# Fitting a minibinder to sarcoplasmic calcium-binding protein 1

This site on sarcoplasmic calcium-binding protein 1 mixes greasy leucines and isoleucines with arginines, acidic residues and exposed loop backbone. A binder must cover the nonpolar patches without stranding the polar groups beside them.

Target sequence: AYSWDNRVKYVVRYMYDIDNNGFLDKNDFECLALRNTLIEGRGEFNEAAYANNQKIMSNLWNEIAELADFNKDGEVTIDEFKKAVQNVCVGKAFATFPAAFKVFIANQFKTVDVNGDGLVGVDEYRLDCISRSAFANIKEIDDAYNKLATDADKKAGGISLARYQELYAQFISNPDESANAVYLFGPLKEVQ

Starting binder, 63 residues: MLTKEEKFEILIEAYKKFREFYDELFEELKNDDGDGGITPDDIARVYKYFYREKKEAIKEIFQ

Predicted complex (target, then binder):
Amino acid sequence: AYSWDNRVKYVVRYMYDIDNNGFLDKNDFECLALRNTLIEGRGEFNEAAYANNQKIMSNLWNEIAELADFNKDGEVTIDEFKKAVQNVCVGKAFATFPAAFKVFIANQFKTVDVNGDGLVGVDEYRLDCISRSAFANIKEIDDAYNKLATDADKKAGGISLARYQELYAQFISNPDESANAVYLFGPLKEVQ
Amino acid sequence: MLTKEEKFEILIEAYKKFREFYDELFEELKNDDGDGGITPDDIARVYKYFYREKKEAIKEIFQ
């Protein structure tokens, strides 16, 4: 299920709406700052990492709210988020994306790049996919990686930060579900 | 000695069980919490537990 609608729902469902209540609020992003800190520290709490993640996620929430909280009630529904993405991101390149979102995307790359070599290879992709969704087998994951990564990416040993930034931008912004970027987070199921 | 793929399949099962545990816990917290919300402390309990259990398996894959 690689429609643009499903891709945006996937981001909300699995990256931002931590309690799965159908809307985003400041508490979601406060929880995400701690979650991301614990993922980065593999269960160990690092104060500097937490301070950094608090800044990134607070700025991201403020930006999302400014762009999408039309009634100013401190809650952004999935439909409001989709409308904001439609208005701001669809048809646009990474460079024109909102500033806090771009910082968040770069920080996500660091988290996915487990061995810190500057590249997301198939092993990092496998771990990211299984940590976000429970997949039944590795073959589906590897098939998705082979569609996501170009021959140049594979020859280089993985997806660079610059490639990841553009793939993320295309994942959220390209209405064409045949784009290779739709595989950024693995084989996508329909979000319920 | 397990192959890398076999190690990943073990991690897949671990994440499935973690997801089931996570979903059950958060439904209980919604039902028992007067505020109805999940807090950073709830996140800390769940993720500290899981990563303490799985950090060595992850390290073996990336050695």
């Amino acid at each position: 299920a690689y429609s643009w609608d499903n891709r945006v729902k996937y981001v909300v469902r699995y990256m931002y709406d931590i309690d799965n209540n159908g809307f985003l609020d400041k508490n979601d992003f406060e929880c995400l700052a701690l979650r991301n800190t614990l993922i980065e520290g593999r269960g160990e709490f690092n104060e500097a990492a937490y301070a950094n993640n608090q800044k990134i996620m607070s700025n991201l929430w403020n930006e999302i709210a400014e762009l999408a909280d039309f009634n100013k009630d401190g809650e952004v529904t999935i439909d409001e988020f989709k409308k904001a993405v439609q208005n701001v991101c669809v048809g646009k390149a990474f460079a024109t994306f909102p500033a806090a979102f771009k910082v968040f995307i770069a920080n996500q790359f660091k988290t996915v790049d487990v061995n810190g070599d500057g590249l997301v290879g198939v092993d990092e992709y496998r771990l990211d996919c299984i940590s976000r969704s429970a997949f039944a087998n590795i073959k589906e994951i590897d098939d998705a990686y082979n569609k996501l990564a170009t021959d140049a990416d594979k020859k280089a040993g993985g997806i660079s930060l610059a490639r990841y930034q553009e793939l993320y931008a295309q994942f959220i912004s390209n209405p064409d579900e045949s784009a290779n970027a739709v595989y950024l987070f693995g084989p996508l199921k329909e979000v319920q | 000695m397990l192959t890398k793929e076999e190690k990943f399949e073990i991690l897949i099962e671990a994440y499935k069980k973690f997801r089931e545990f996570y979903d059950e816990l958060f439904e209980e917290l919604k039902n028992d919490d007067g505020d109805g919300g999940i807090t950073p402390d709830d996140i800390a309990r769940v993720y500290k537990y899981f990563y303490r259990e799985k950090k060595e398996a992850i390290k073996e894959i990336f050695q």

The binder meets the site with two helices and their connecting loop. Each step makes substitutions in the template, the best design so far, and is judged against it. All structures and binding outcomes here are computer predictions, not measurements.

## Step 1: L11F

Binder L11, on helix 1, only grazes target L127 and I130. The predicted effect of phenylalanine is negative. The variant cannot be placed reliably, so no contacts explain the result.

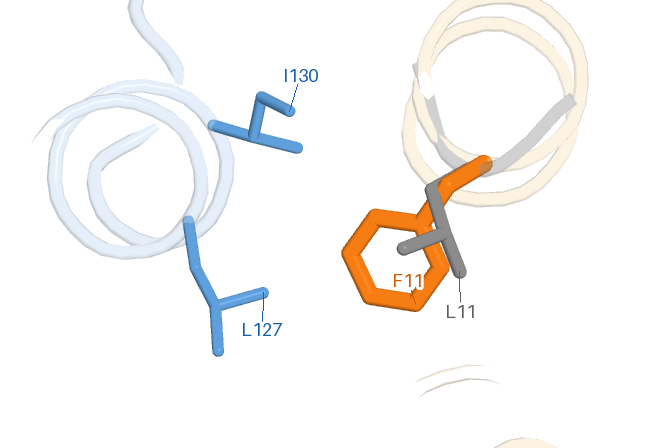
L11F near target L127 and I130, with the old side chain gray, the new one orange and target residues blue. In every panel, a dashed line is a polar contact in that particular model; a bond that most other predictions lack is treated as absent in the text.

## Step 2: Y47F

On helix 2, binder Y47 rests against target R35, L38 and I39. Removing its hydroxyl is expected to hurt. No dependable complex emerges, leaving the hydroxyl's role unclear.

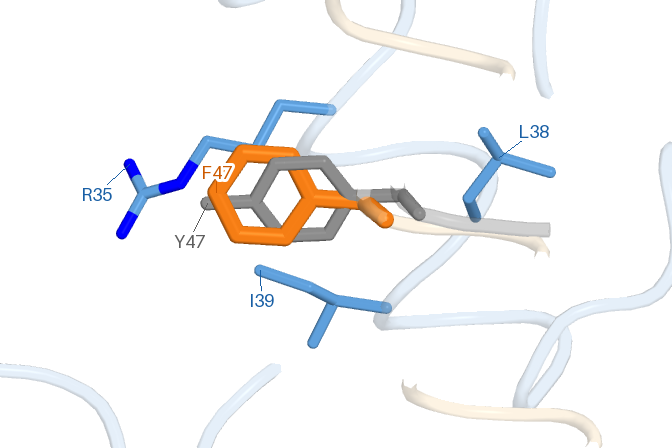
Y47F beside target R35, L38 and I39.

## Step 3: Y47A

Alanine removes the whole ring from that same patch. This is predicted to be deleterious, and the binding geometry is uncertain. Both replacements lack the hydroxyl, so the intact tyrosine may matter.

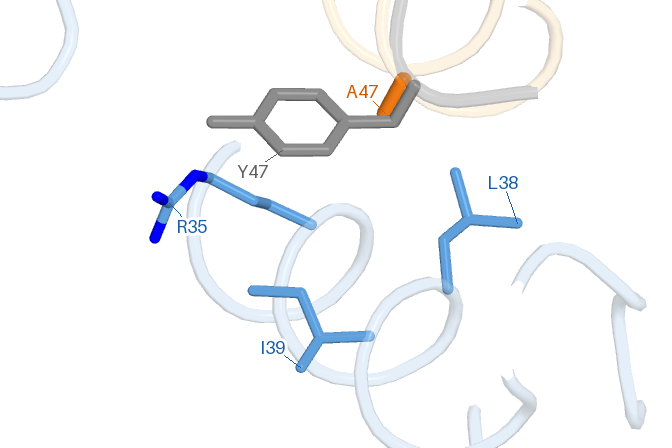
Y47A with target R35, L38 and I39.

## Step 4: K4R

Binder K4, early in helix 1, forms a salt bridge with target D123. Arginine has a negative predicted effect. Although the charge is preserved, the model finds no convincing fit.

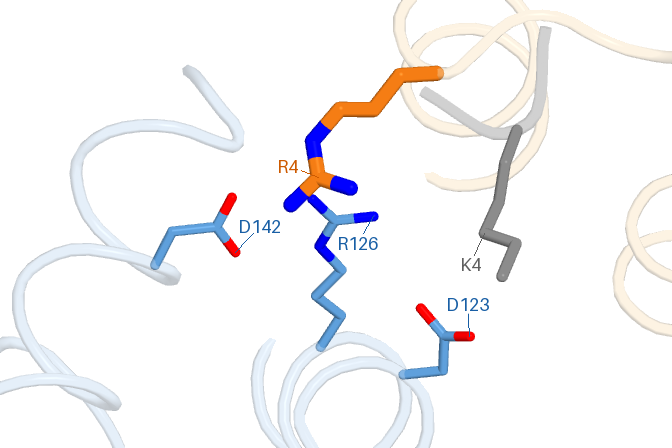
K4R, overlaid on the template's pose, near target D123, R126 and D142.

## Step 5: L11V, P40L, Y51F and K55R

Alongside the lightly engaged L11, three helix 2 residues change: P40 touches target C31, Y51 meets target I39 and R42, and K55 also meets R42. Together the substitutions are expected to hurt. Placement is unreliable, and none can be blamed individually.

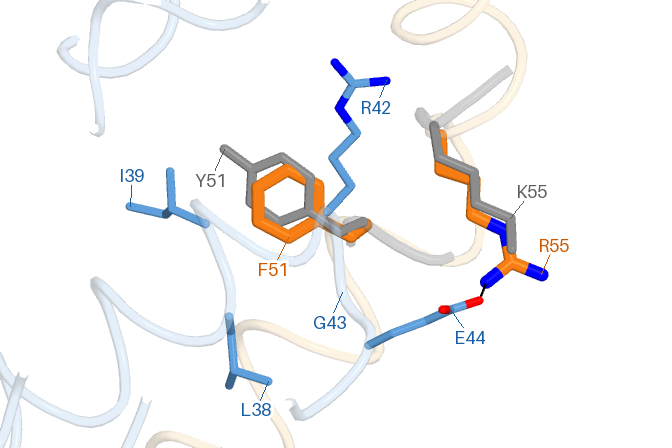
Y51F and K55R near target I39, R42 and E44.

## Step 6: L11T, R19Q, A44P and I58T

Binder I58 leans on target L127. Binder L11, R19 and A44 only skim target L127/I130, R132 and L34/L38, respectively. The combination is predicted to be deleterious. No trustworthy arrangement results; proline may disrupt helix 2, though its effect is not isolated.

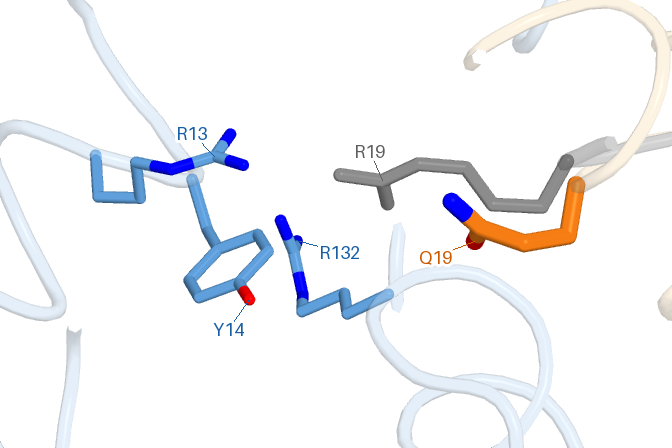
R19Q, overlaid on the template's pose, near target R13, Y14 and R132.

## Step 7: F8L, R19Y, Y22M and K30Q

On helix 1, F8 nestles among target D123, R126, L127, I130 and I138, and Y22 hydrogen-bonds to the target's I18 backbone. Binder R19 and K30 make glancing contacts. The predicted effect is negative, with the binder's position unresolved. Losing the F8 ring or Y22 hydroxyl could contribute.

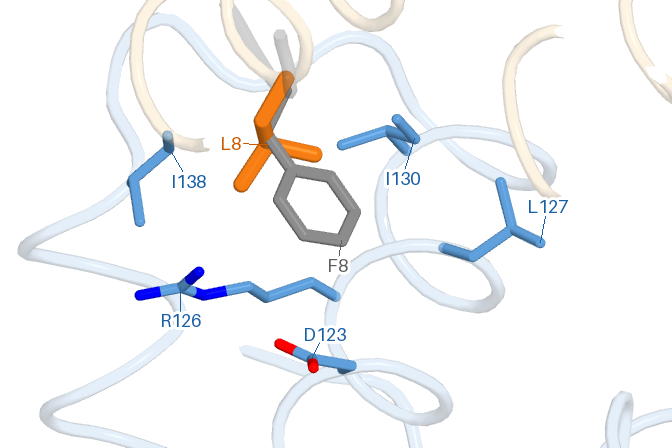
F8L among target D123, R126, L127, I130 and I138.

## Step 8: Y15E

The template is still the starting design, whose Y15, on helix 1, lies against target I130 and S131. Glutamate is expected to help, and enters the template. It keeps both contacts and adds target A134. Binder R19 gains a hydrogen bond to the target's S131 backbone, and binder Y51 reaches target G43. A flexible acid may suit this partly polar helix end better than a bulky ring.

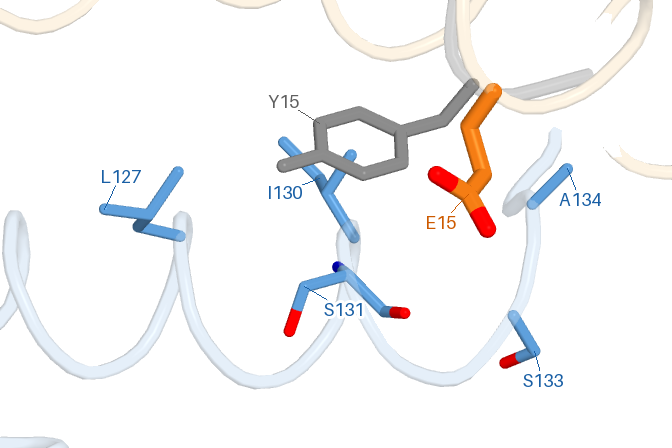
Y15E beside target I130, S131 and A134.

## Step 9: E15R

Arginine reverses the charge of binder E15, which touches target I130, S131 and A134. The swap is predicted to be deleterious. R15 hydrogen-bonds to the target backbone at I130 and R132, but binder R19 loses its bonds to target S131 and R132. Positive charge may be unwelcome so near that target arginine.

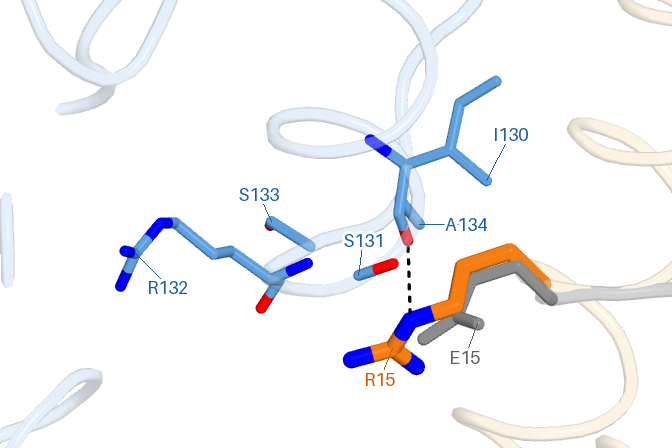
E15R along target I130 through A134.

## Step 10: Y51E

Binder Y51 covers target I39, R42 and G43. The predicted effect of glutamate is positive, so it is carried forward. E51 still touches I39 and R42, and binder R52 gains a salt bridge with target E44, although binder R19 loses its backbone bonds. The new bridge and an acid near R42 plausibly improve the charge match.

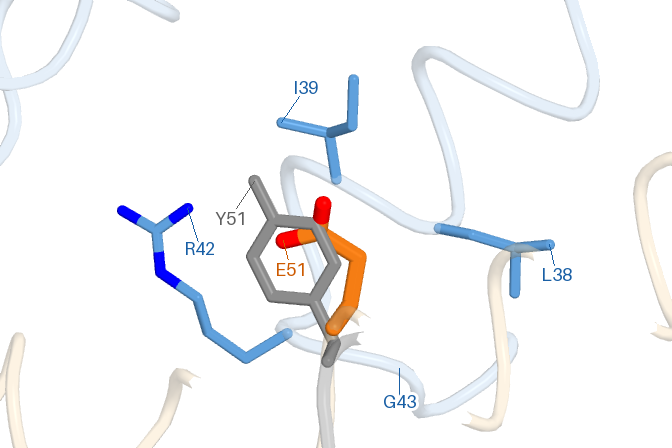
Y51E against target L38, I39, R42 and G43.

## Step 11: F26V

Binder F26, on helix 1, contacts target D19. Valine is predicted to be beneficial and joins the template. It keeps that contact, while binder Y47 loses target I39. The contacts do not explain the gain; perhaps a large ring offers little beside an aspartate.

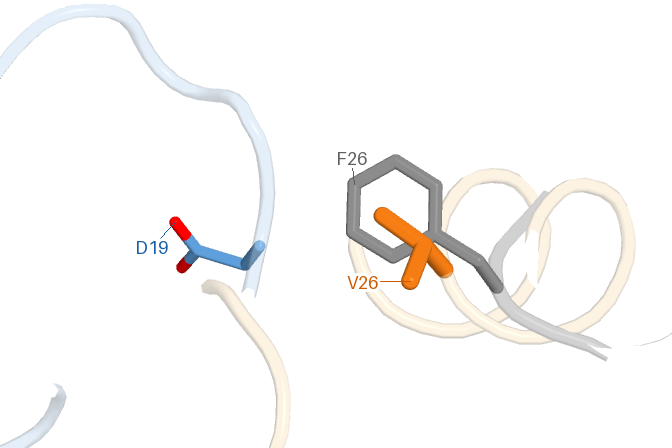
F26V next to target D19.

## Step 12: E15R

On the updated template, arginine again replaces the glutamate touching target I130, S131 and A134. It is expected to hurt. R15 bonds to the target's R132 backbone, but binder I43, Y47 and E51 lose target L34, L38 and R42, respectively. The repeated result suggests that arginine suits this position poorly.

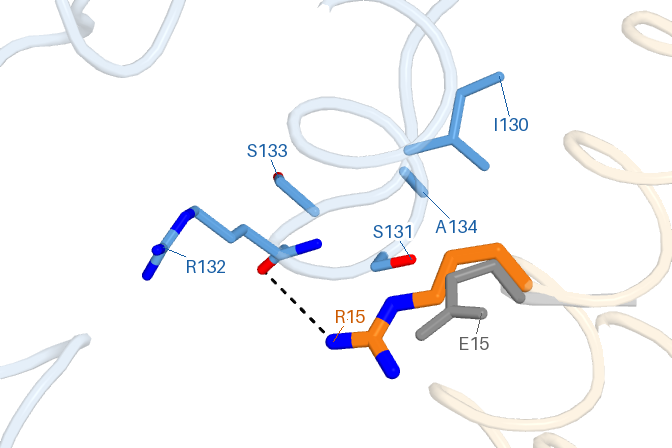
E15R near target I130, R132 and S133.

## Step 13: R19E, I43V, K48G and A57L

Binder R19 brushes target S131 and F135. On helix 2, I43 contacts target I18, C31, L34 and R35, K48 meets target L38, and A57 has no consistent partner. The predicted effect is positive, and the template takes all four.

V43 retains target C31 and R35, while E19, G48 and L57 make little or no contact. Binder R52 gains a hydrogen bond to the target's G43 backbone. Reduced positive charge near the target's arginines might help, but no single substitution can take credit.

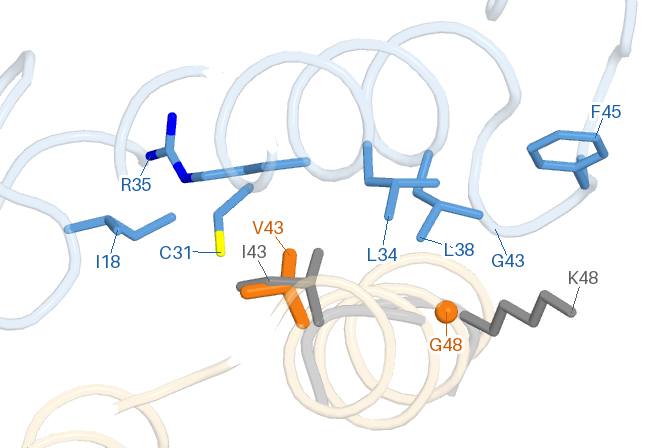
I43V and K48G near target C31, L34, R35 and L38.

## Step 14: P40K

Binder P40, early in helix 2, sits against target E30 and C31. Lysine is predicted to be deleterious. It forms salt bridges with target D19, D25 and D28, yet binder I38 loses its contact with D19 and its backbone hydrogen bond to target N27. Binder V43 also leaves C31. Exposed salt bridges compete with water and may not repay this disruption.

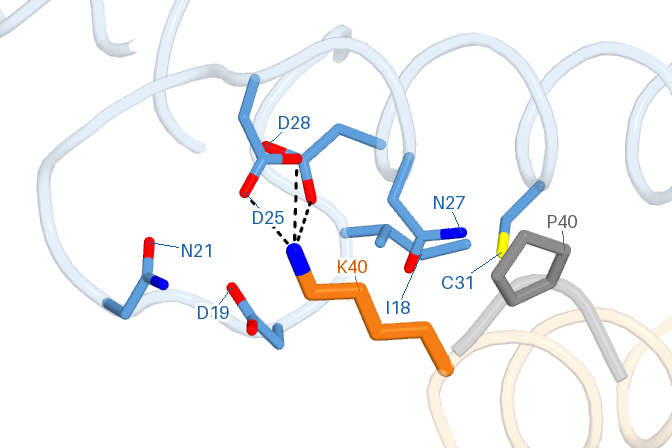
P40K near target D19, D25 and D28, with the old binder overlaid on the new pose.

## Step 15: I12L, I38M, E51D and K55D

Binder I12 touches target I130 and I138, and loop residue I38 holds target D19 and N27. Binder E51 spans target L38, I39 and R42, sharing R42 with binder K55. This set is expected to hurt. L12 trades I138 for target A134, M38 adds a backbone bond to D19, and D55 pairs with R42. D51 has no lasting contact, so its shorter reach is one possible cause.

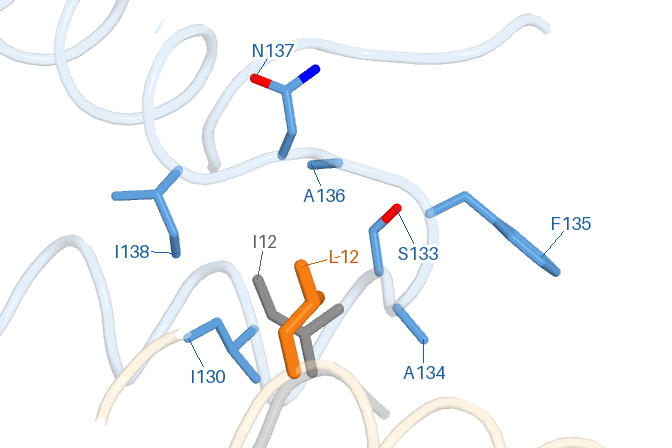
I12L among target I130, A134 and I138.

## Step 16: E15S, V43I, A44L and F62Y

Binder E15 meets target I130 and S131, V43 target C31 and R35, and A44 target L34. Binder F62 lies among target V114, D123, E124 and L127. The joint predicted effect is negative. I43 and L44 broaden their contacts, while S15 and Y62 bond to the target backbone at I130 and E124, respectively. Losing the acid at 15 or partly burying a hydroxyl might outweigh these additions.

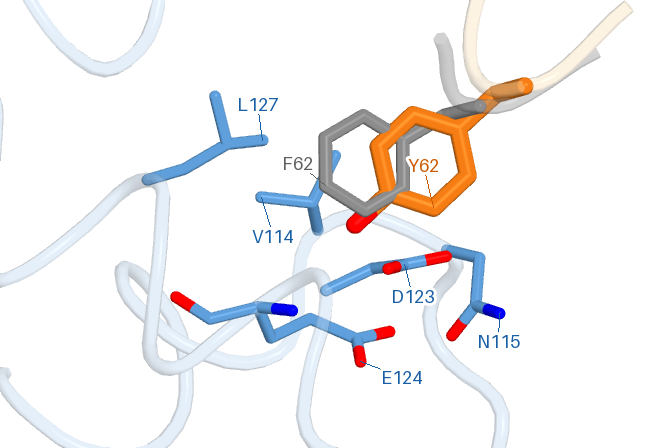
F62Y among target V114, N115, D123, E124 and L127.

## Step 17: R52E

Binder R52 touches target G43 and hydrogen-bonds to its backbone. Glutamate is predicted to be neutral, and the template keeps arginine. E52 hardly reaches target R42 and G43, suggesting that the bond contributes little.

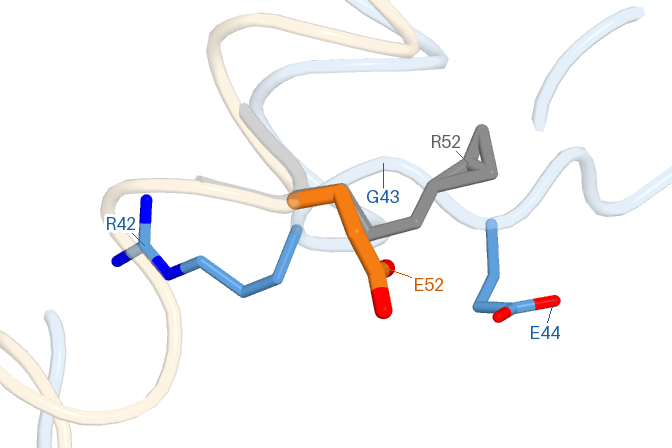
R52E beside target R42, G43 and E44.

## Step 18: K4N, E5Q, E15Y and I38D

Binder K4 and E5 form salt bridges with target D123 and R126. Binder E15 contacts target I130 and S131, and binder I38 engages target D19 and N27. The predicted effect is strongly negative, and no credible complex remains. Removing both charge pairs, restoring tyrosine and placing an acid beside D19 could each contribute.

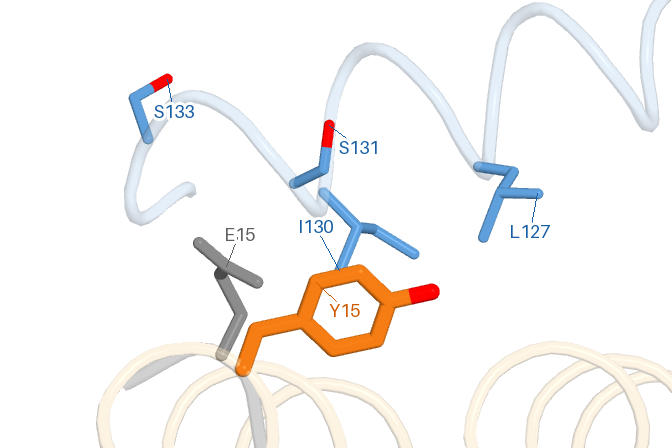
E15Y near target L127, I130, S131 and S133.

## The final design and what the target wants

The best design comes from step 13 and carries Y15E, R19E, F26V, I43V, K48G, Y51E and A57L. Its interface is confidently modelled, and its predicted binding is far better than the starting design's.

Final sequence: MLTKEEKFEILIEAEKKFEEFYDELVEELKNDDGDGGITPDDVARVYGYFEREKKELIKEIFQ

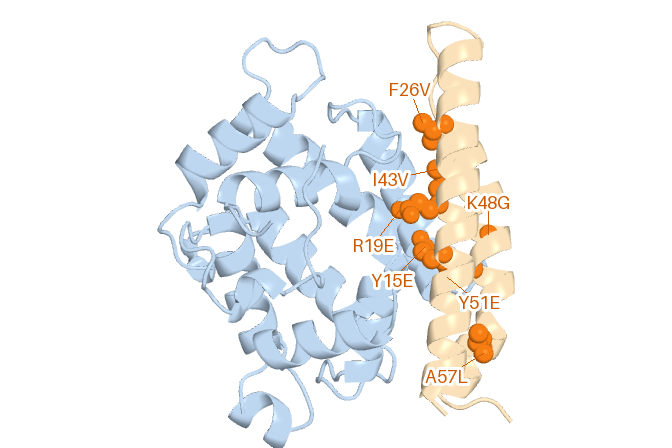
The final complex, with the target pale blue, the binder pale orange and substituted side chains as orange spheres.

The predictions favor a binder with nonpolar F8, I12, I58 and F62 over the target's L127, I130 and I138 patch, and P40, V43 and Y47 along the target helix from C31 to L38. Of these, only positions 40 and 47 are tested alone. Binder K4 and E5 supply complementary charges, and I38 holds the loop against target D19 and N27.

The clearest predicted preferences are glutamate at binder positions 15 and 51 and valine at 26, each replacing an aromatic ring, while 52 accepts either charge. The predictions argue against arginine at 4 or 15, phenylalanine at 11, lysine at 40 and trimming Y47. New hydrogen bonds and salt bridges deserve caution when they displace existing contacts.